Biochemist: The target is Immunity protein 26 of a Bacteroidota polymorphic toxin system, possibly just one domain: MIKSQLILDIFDLIFEDFEFEERLRHQIPFLKEGKTEHSTIGLFVYFDAERGIEKYKIPTENIETKDINGNAIERIDGVHLKNSELKILADINVHIKAGIIDCVEIWNMINDYPTTEPSKYELEQVWVKSKKRKLIRD

The starting binder is a nanobody, numbered sequentially along its chain: EVQLVESGGGLVQTGGSLRLSCTASGSLSNFLFMGWYRQVPGTQYELVAGIKISGYPYYEDSVKGRFTISRDNAKNTLYLQMNSLKPEDTGMYYCAGRQFDGDSLSWGQGTQVTVSS

Here is the predicted structure of the unmutated complex.
């Protein structure tokens, strides 16, 4: 079970209007937080998937995103994380592996990223045809 | 390892236009994100416009409708078209990018944009 409110809020916004939104949302109860990999500018939160998640796999063959070695990877984006006091304007990617939610990547576009998860923040949808929903935690 | 080189800066009058170019020594397809940043001396870097490999552009509010970011992967070049320039757009403009597994941004050397009143 995911304990981070920030991660749950990210999922709430980032899957909206995605073709397989319903299936991805059904995966969430089967996820628990695993390893977190920190970098200077951000982090990756990896998930461990519980048995039964497989029935909610999504097709991913048309996503053309590449890793540093040129291998195709699948990701969903379109949400920014903001906190001006902490100098955060961060881009968010949800990585999909074999049709299953694999990790959340947060990386700050304007500064180093703090090692402690912010409890105050704003999330905003930024893709062109989004509703531009904002979610604020104070 | 990857070098980014900006060009197209200069002196322009209010209301004028400039087009900035940023050429990469490697493939732009290796960048998850590329952006244009600006700095007035003594201030923080400001992300002016950014574009992800997925094609989602981002614009800072003060430049929306006036600036257009684009990338041409075949030419390994990132562009910033700047229209209706104002004196407050004056600053050093940097091209920067993040590779998929990079721990930081790769930065260019900067190109000066000066908008006279």
């Amino acid at each position: 079970m995911i304990k981070s409110q920030l991660i749950l809020d990210i999922f709430d916004l980032i899957f909206e209007d995605f073709e397989f939104e319903e299936r991805l949302r059904h995966q969430i109860p089967f996820l628990k937080e695993g390893k977190t990999e920190h970098s200077t500018i951000g982090l990756f939160v990896y998930f461990d998937a519980e048995r039964g998640i497989e029935k909610y796999k999504i097709p991913t063959e048309n996503i053309e995103t590449k890793d540093i070695n040129g291998n195709a990877i699948e990701r969903i984006d379109g949400v920014h994380l903001k906190n001006s006091e902490l100098k955060i304007l961060a881009d968010i990617n949800v990585h999909i592996k074999a049709g299953i939610i694999d990790c959340v990547e947060i990386w700050n576009m304007i500064n180093d990223y703090p090692t402690t998860e912010p409890s105050k923040y704003e999330l905003e949808q930024v893709w062109v045809k989004s509703k531009k929903r904002k979610l604020i935690r104070d | 390892e990857v070098q980014l080189v900006e060009s197209g800066g200069g002196l322009v009058q209010t209301g004028g236009s400039l087009r900035l170019s940023c050429t990469a020594s490697g493939s732009l397809s290796n960048f998850l994100f590329m952006g244009w940043y600006r700095q007035v001396p003594g201030t923080q870097y400001e992300l002016v416009a950014g574009i992800k490999i997925s094609g989602y552009p981002y614009y800072e509010d003060s430049v929306k409708g006036r600036f257009t970011i684009s990338r041409d992967n075949a030419k390994n070049t990132l562009y910033l078209q700047m229209n209706s320039l104002k004196p407050e757009d004056t600053g050093m403009y940097y091209c920067a990018g993040r590779q998929f597994d990079g721990d930081s941004l790769s930065w260019g050397q900067g190109t000066q944009v000066t908008v006279s009143s």

Where does it sit?

Structural biologist: Across several strands and their adjoining loops. Binder F33 covers target W107 and M109, binder K52 pairs with target D77 and D91, and binder R98 with target E105. All structures and binding effects here come from prediction, with no laboratory measurement. Each step swaps binder residues in the reference, the best design so far.

Biochemist: Assume F33W+S54T+D101G were introduced, one swap per CDR. Is binding predicted to drop?

Structural biologist: Yes, it's predicted to drop. W33 covers target W107 and M109 as F33 did. But T54 lacks serine's hydrogen bond to target D77, and G101 no longer grazes target I68. Those losses may be the cost.

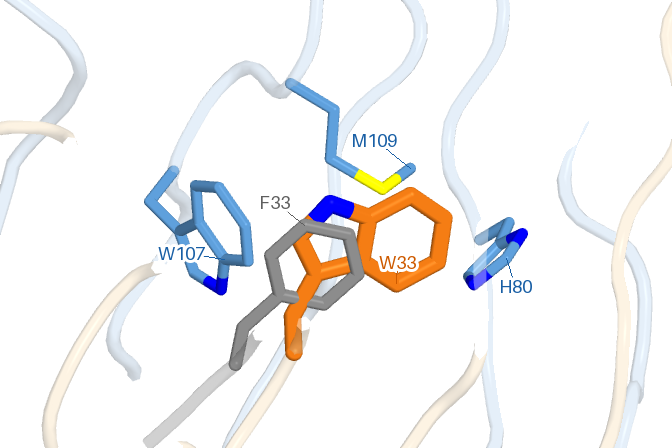
F33W near target H80, W107 and M109, with the old side chain gray, the new one orange and target residues blue. These views use one predicted model apiece and draw its polar contacts as dashes; the discussion ignores those that don't recur across predictions.

Biochemist: True or false: L32K+F33W in CDR1, plus D103I in CDR3, would favor predicted binding.

Structural biologist: False; it would strongly disfavor it. L32 lay loosely beside target R75, N93, E105 and W107. The variant has no reliable pose, so contacts can't tell us why.

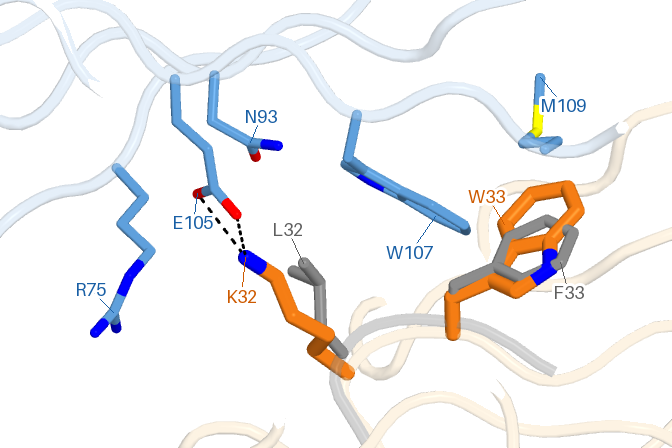
L32K and F33W with target R75, N93, E105, W107 and M109.

Biochemist: Does F33W+D103I alone strengthen the modelled hold?

Structural biologist: No, it stays roughly level, and we keep the reference. W33 retains its partners, and I103 only brushes target S39 and I41, as aspartate did. This implicates L32K in the previous failure, at least on that background.

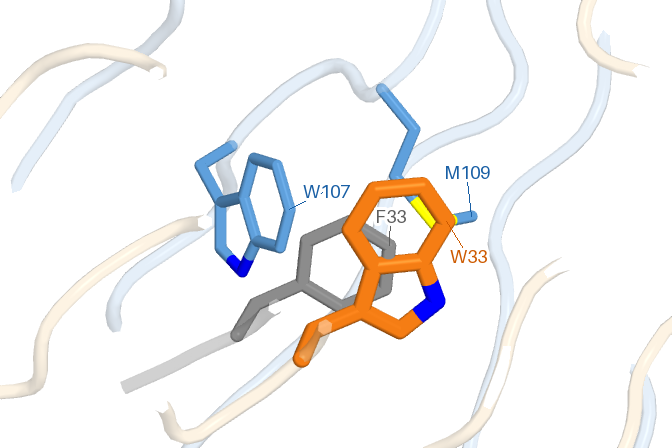
F33W beside target W107 and M109.

Biochemist: Assume F33W+D103I came with R98K in CDR3. Is binding predicted to drop?

Structural biologist: No, it's predicted to rise, making this the reference. R98K is the only difference from the previous step, so it earns credit in this setting. Lysine keeps arginine's salt bridge to target E105 and contact with W107, and adds target I41. I103 settles against target S39. Perhaps the slimmer cation fits better.

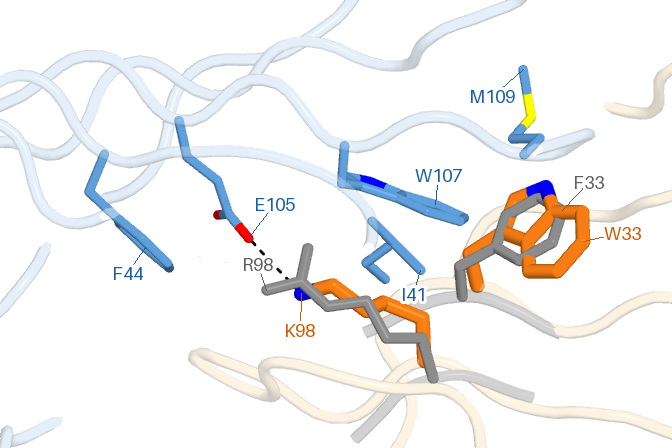
R98K and F33W with target I41, F44, E105, W107 and M109.

Biochemist: True or false: L32K with I53S in CDR2 would favor predicted binding.

Structural biologist: False; it would disfavor it sharply. Position 32 trades contact with target W107 for a hydrogen bond to target N93, and S53 no longer grazes target R75. Lysine finds no salt bridge here, which may leave its charge poorly compensated.

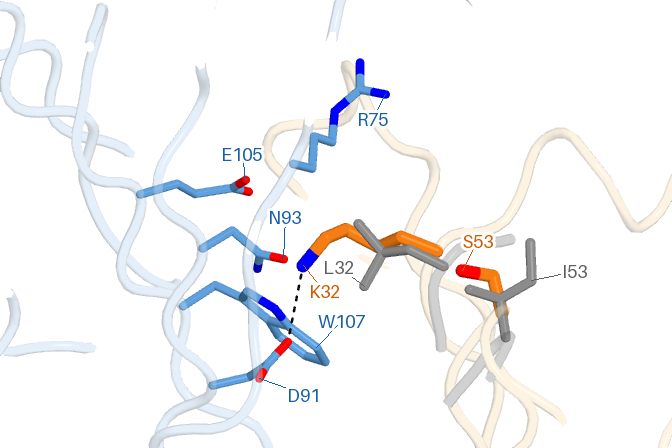
L32K and I53S with target R75, D91, N93, E105 and W107.

Biochemist: Does N30S+L32K in CDR1, plus G102E in CDR3, strengthen the modelled hold?

Structural biologist: No, it weakens. K32 now pairs with target D91 and E105 and bonds to N93, while positions 30 and 102 contribute little directly. However, binder K52 loses its bridge to target D77, and K98 leaves target I41. Those losses may outweigh the gains.

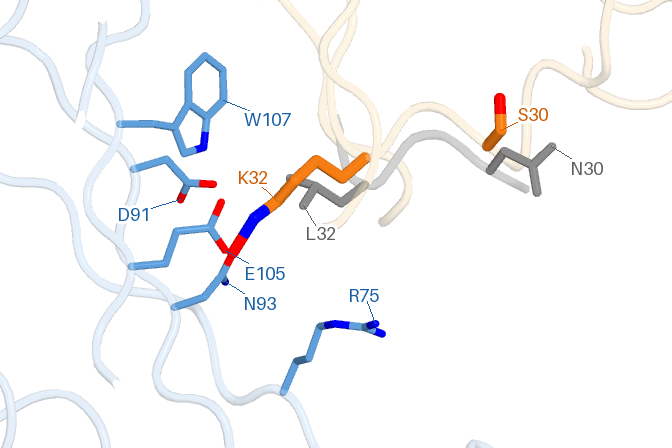
L32K and N30S with target R75, D91, N93, E105 and W107.

Biochemist: Assume K98Q+F100H+L105R, all in CDR3. Is binding predicted to drop?

Structural biologist: Yes, steeply, and no dependable pose emerges. Glutamine can't replace K98's salt bridge to target E105, while F100 and L105, which lay against target R75 and W107 respectively, become more polar. Any of these could matter.

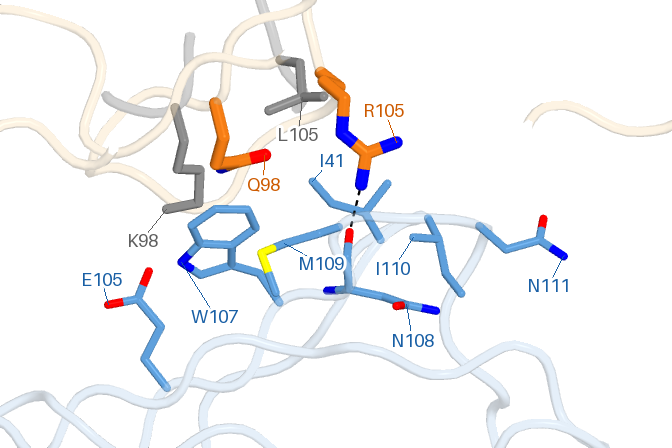
L105R and K98Q with target I41, E105, W107 and N108 through N111.

Biochemist: True or false: N30S+L32K alone would favor predicted binding.

Structural biologist: False; it would disfavor it. Position 30 still has no steady partner. K32 keeps leucine's contact with target W107 and reaches target N93 and E105, but sits near target R75. Repulsion between those positive charges may offset the salt bridge.

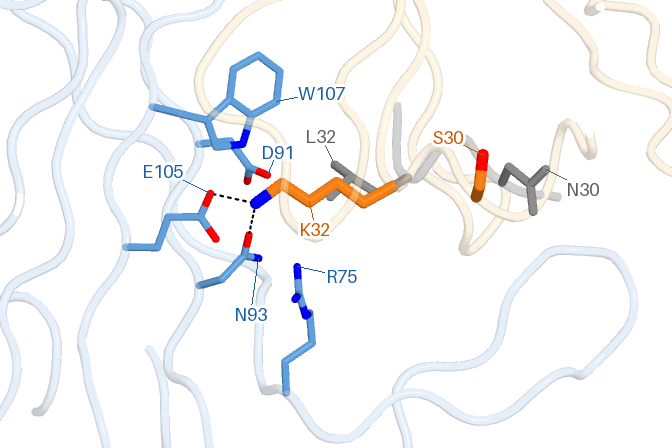
L32K and N30S with target R75, D91, N93, E105 and W107.

Biochemist: Does L32T with Y58D in CDR2 strengthen the modelled hold?

Structural biologist: No, it gets much weaker, and the binder shifts. T32 loses target W107. Y58 rested against target L89; D58 instead engages target W127 and pairs with K132. That new bridge apparently can't repay the lost hydrophobic contacts.

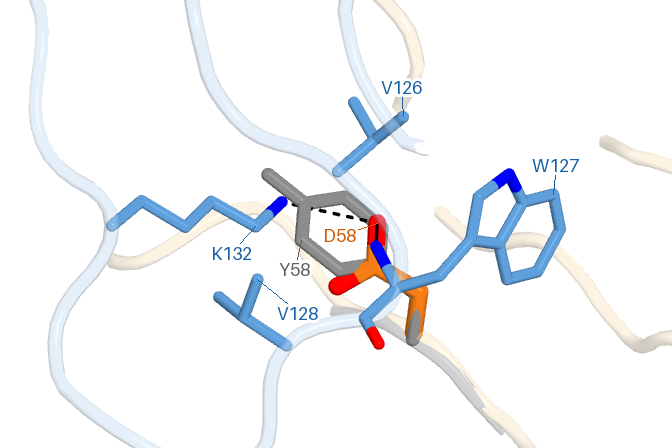
Y58D with target V126, W127, V128 and K132, the old binder overlaid on the new pose.

Biochemist: Assume L32Y with Y56N in CDR2. Is binding predicted to drop?

Structural biologist: No, it's predicted to rise, and both swaps enter the reference. Y32 leaves target W107, lies against R75 and N93, and hydrogen-bonds to D77, D91 and N93. N56 largely gives up tyrosine's hold on target V126 through V128 and K132. A ring with a hydroxyl plausibly suits the polar patch by position 32, though neither swap is isolated.

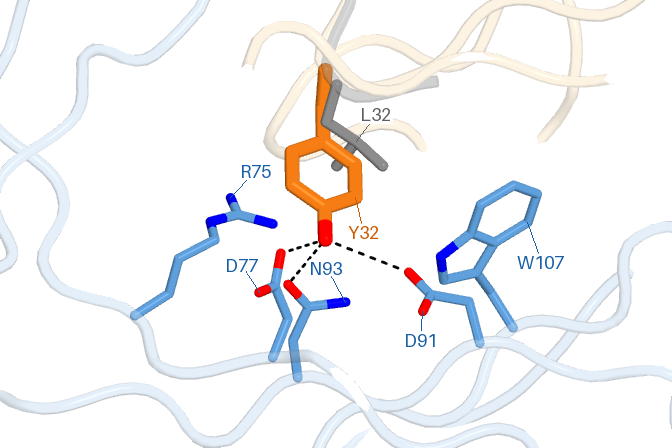
L32Y with target R75, D77, D91, N93 and W107.

Biochemist: True or false: Y58F+K98Q+F100Y would favor predicted binding.

Structural biologist: False; it would heavily disfavor it. F58 preserves the contacts with target H80 and L89. Q98 still touches target W107 but loses the E105 bridge, and Y100 abandons target T65, D67 and I73. The CDR3 swaps look the likelier causes.

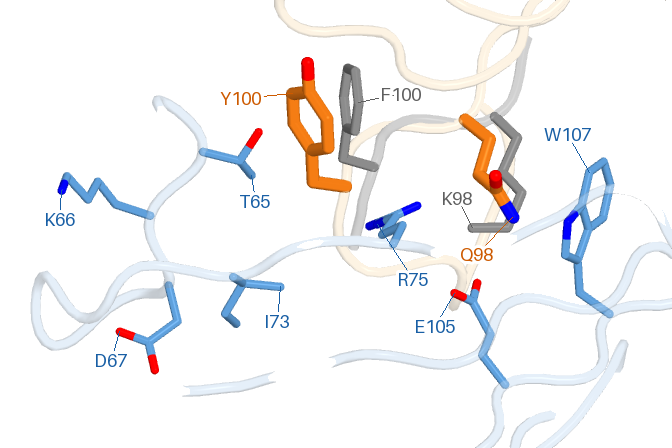
F100Y and K98Q with target T65, D67, I73, R75, E105 and W107.

Biochemist: Does Y32Q+W33Y strengthen the modelled hold?

Structural biologist: No, it weakens. Q32 keeps the bond to target N93 but loses D77, D91 and R75. Y33 still covers target W107 and M109 with a smaller ring. Losing the acidic partners seems the clearer cost.

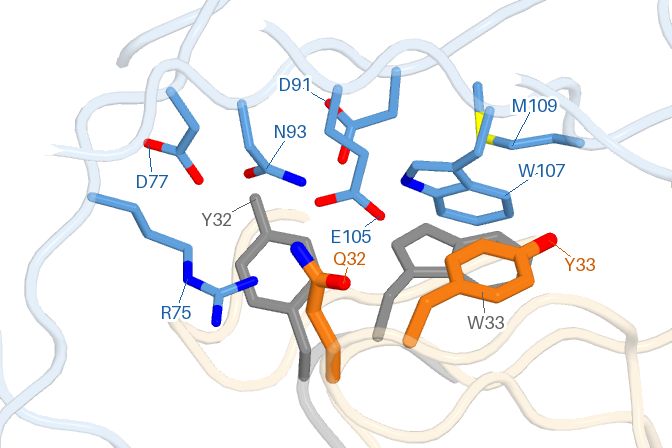
Y32Q and W33Y with target R75, D77, D91, N93, W107 and M109.

Biochemist: Assume N56R+G102F+I103S. Is binding predicted to drop?

Structural biologist: Yes, it's predicted to drop. R56 pairs with target D77, but binder Y32 loses its bond there, suggesting competition for that acid. F102 finds no partner, and S103 only skims target S39, where isoleucine sat snugly.

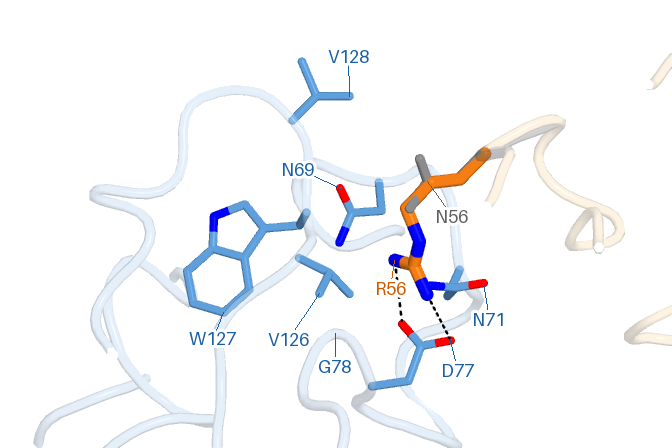
N56R with target D77, G78, V126, W127 and V128.

Biochemist: True or false: Y32K+I53S+G102E would favor predicted binding.

Structural biologist: True, and it becomes the reference. The pose shifts. K32 replaces tyrosine's hydrogen bonds to target D77 and D91 with salt bridges, and keeps N93. The backbones of binder Y45 and I103 gain bonds to target N111 and S39 respectively. S53 and E102 barely participate directly. Earlier K32 variants never bridged D77 and D91 together, so lysine's value probably depends on its surroundings and pose.

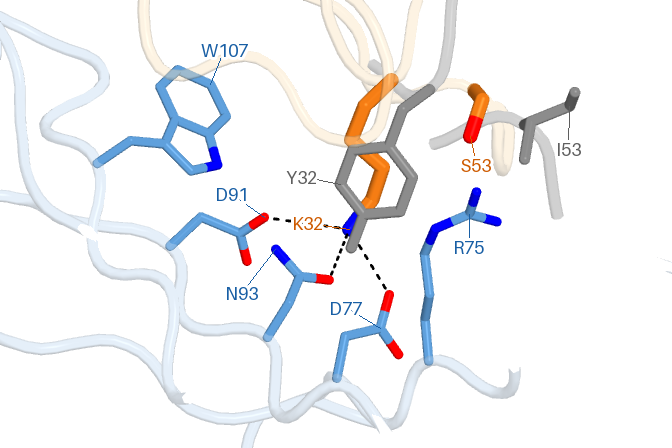
Y32K and I53S with target R75, D77, D91, N93 and W107.

Biochemist: Does W33Y+L105V strengthen the modelled hold?

Structural biologist: No, it gets far weaker, with no trustworthy pose. W33 covered target W107 and M109, and L105 met target I41. Both replacements are smaller and may leave that hydrophobic surface underfilled.

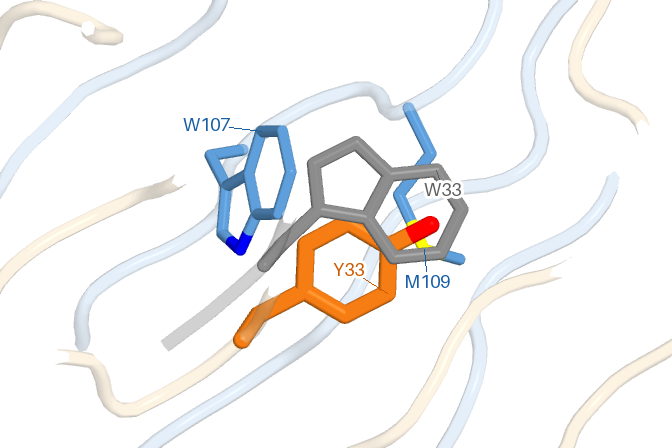
W33Y beside target W107 and M109.

Biochemist: Assume K32R+Y58S+D101S. Is binding predicted to drop?

Structural biologist: Yes, greatly, and the binder moves. R32 leaves target D77 and D91 for E105, ending up near positive R75. S58 loses target H80, and S101 loses aspartate's bridge to target R75. Keeping the charge at 32 doesn't preserve its partners here, though the blame can't be divided.

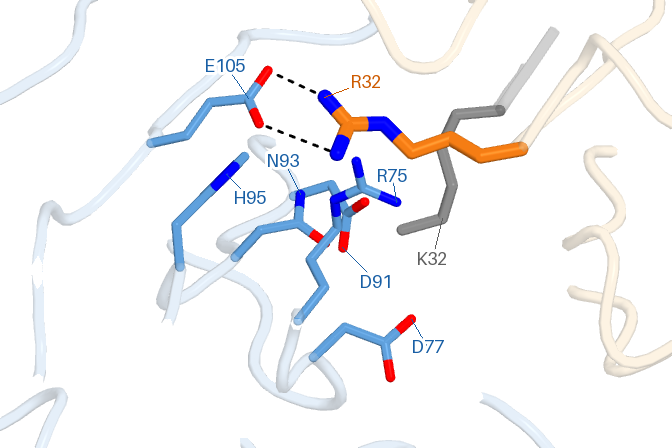
K32R with target R75, D77, D91, N93, H95 and E105.

Biochemist: True or false: K32R+K98S+E102D would favor predicted binding.

Structural biologist: False; it would severely disfavor it, leaving no credible pose. Serine can't pair with target E105 as K98 did, and arginine may fit poorly between target D77 and D91. E102 had little contact to lose.

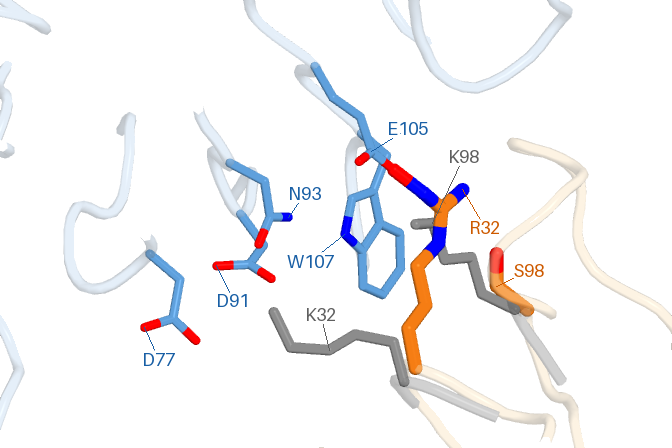
K32R and K98S with target D77, D91, N93, E105 and W107.

Biochemist: Which design comes out best?

Structural biologist: The reference from the Y32K+I53S+G102E step. It differs from the start by L32K+F33W+I53S+Y56N+R98K+G102E+D103I, with a confidently modelled interface and far better predicted binding.

Its sequence is: EVQLVESGGGLVQTGGSLRLSCTASGSLSNFKWMGWYRQVPGTQYELVAGIKSSGNPYYEDSVKGRFTISRDNAKNTLYLQMNSLKPEDTGMYYCAGKQFDEISLSWGQGTQVTVSS

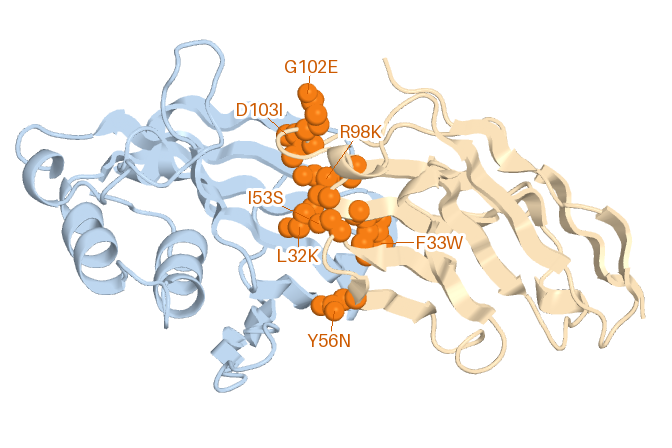
The final complex, target pale blue and binder pale orange, with side chains that differ from the start as orange spheres.

Biochemist: So what does this target want from a binder?

Structural biologist: The predictions favor well-placed positive charges beside hydrophobic cover. On the binder, that means lysine at 98 for target E105, and a residue at 32 reaching target D77, D91 and N93: tyrosine, or lysine in the right setting. Binder K52 also pairs with target D91, and D101 with target R75.

They favor a large aromatic at 33 over target W107 and M109, an aromatic at 58 near target H80, and bulky aliphatic residues at 103 and 105 along target S39 through F44. Framework Y37, Y45 and L47 hold target M109 through D112.

Avoid removing the charge at 98, shrinking 33 or 58, or placing a cation at 32 near target R75. Most of that evidence comes from combined swaps, and new salt bridges often accompany poorer predicted binding, so weigh each against the contacts it displaces.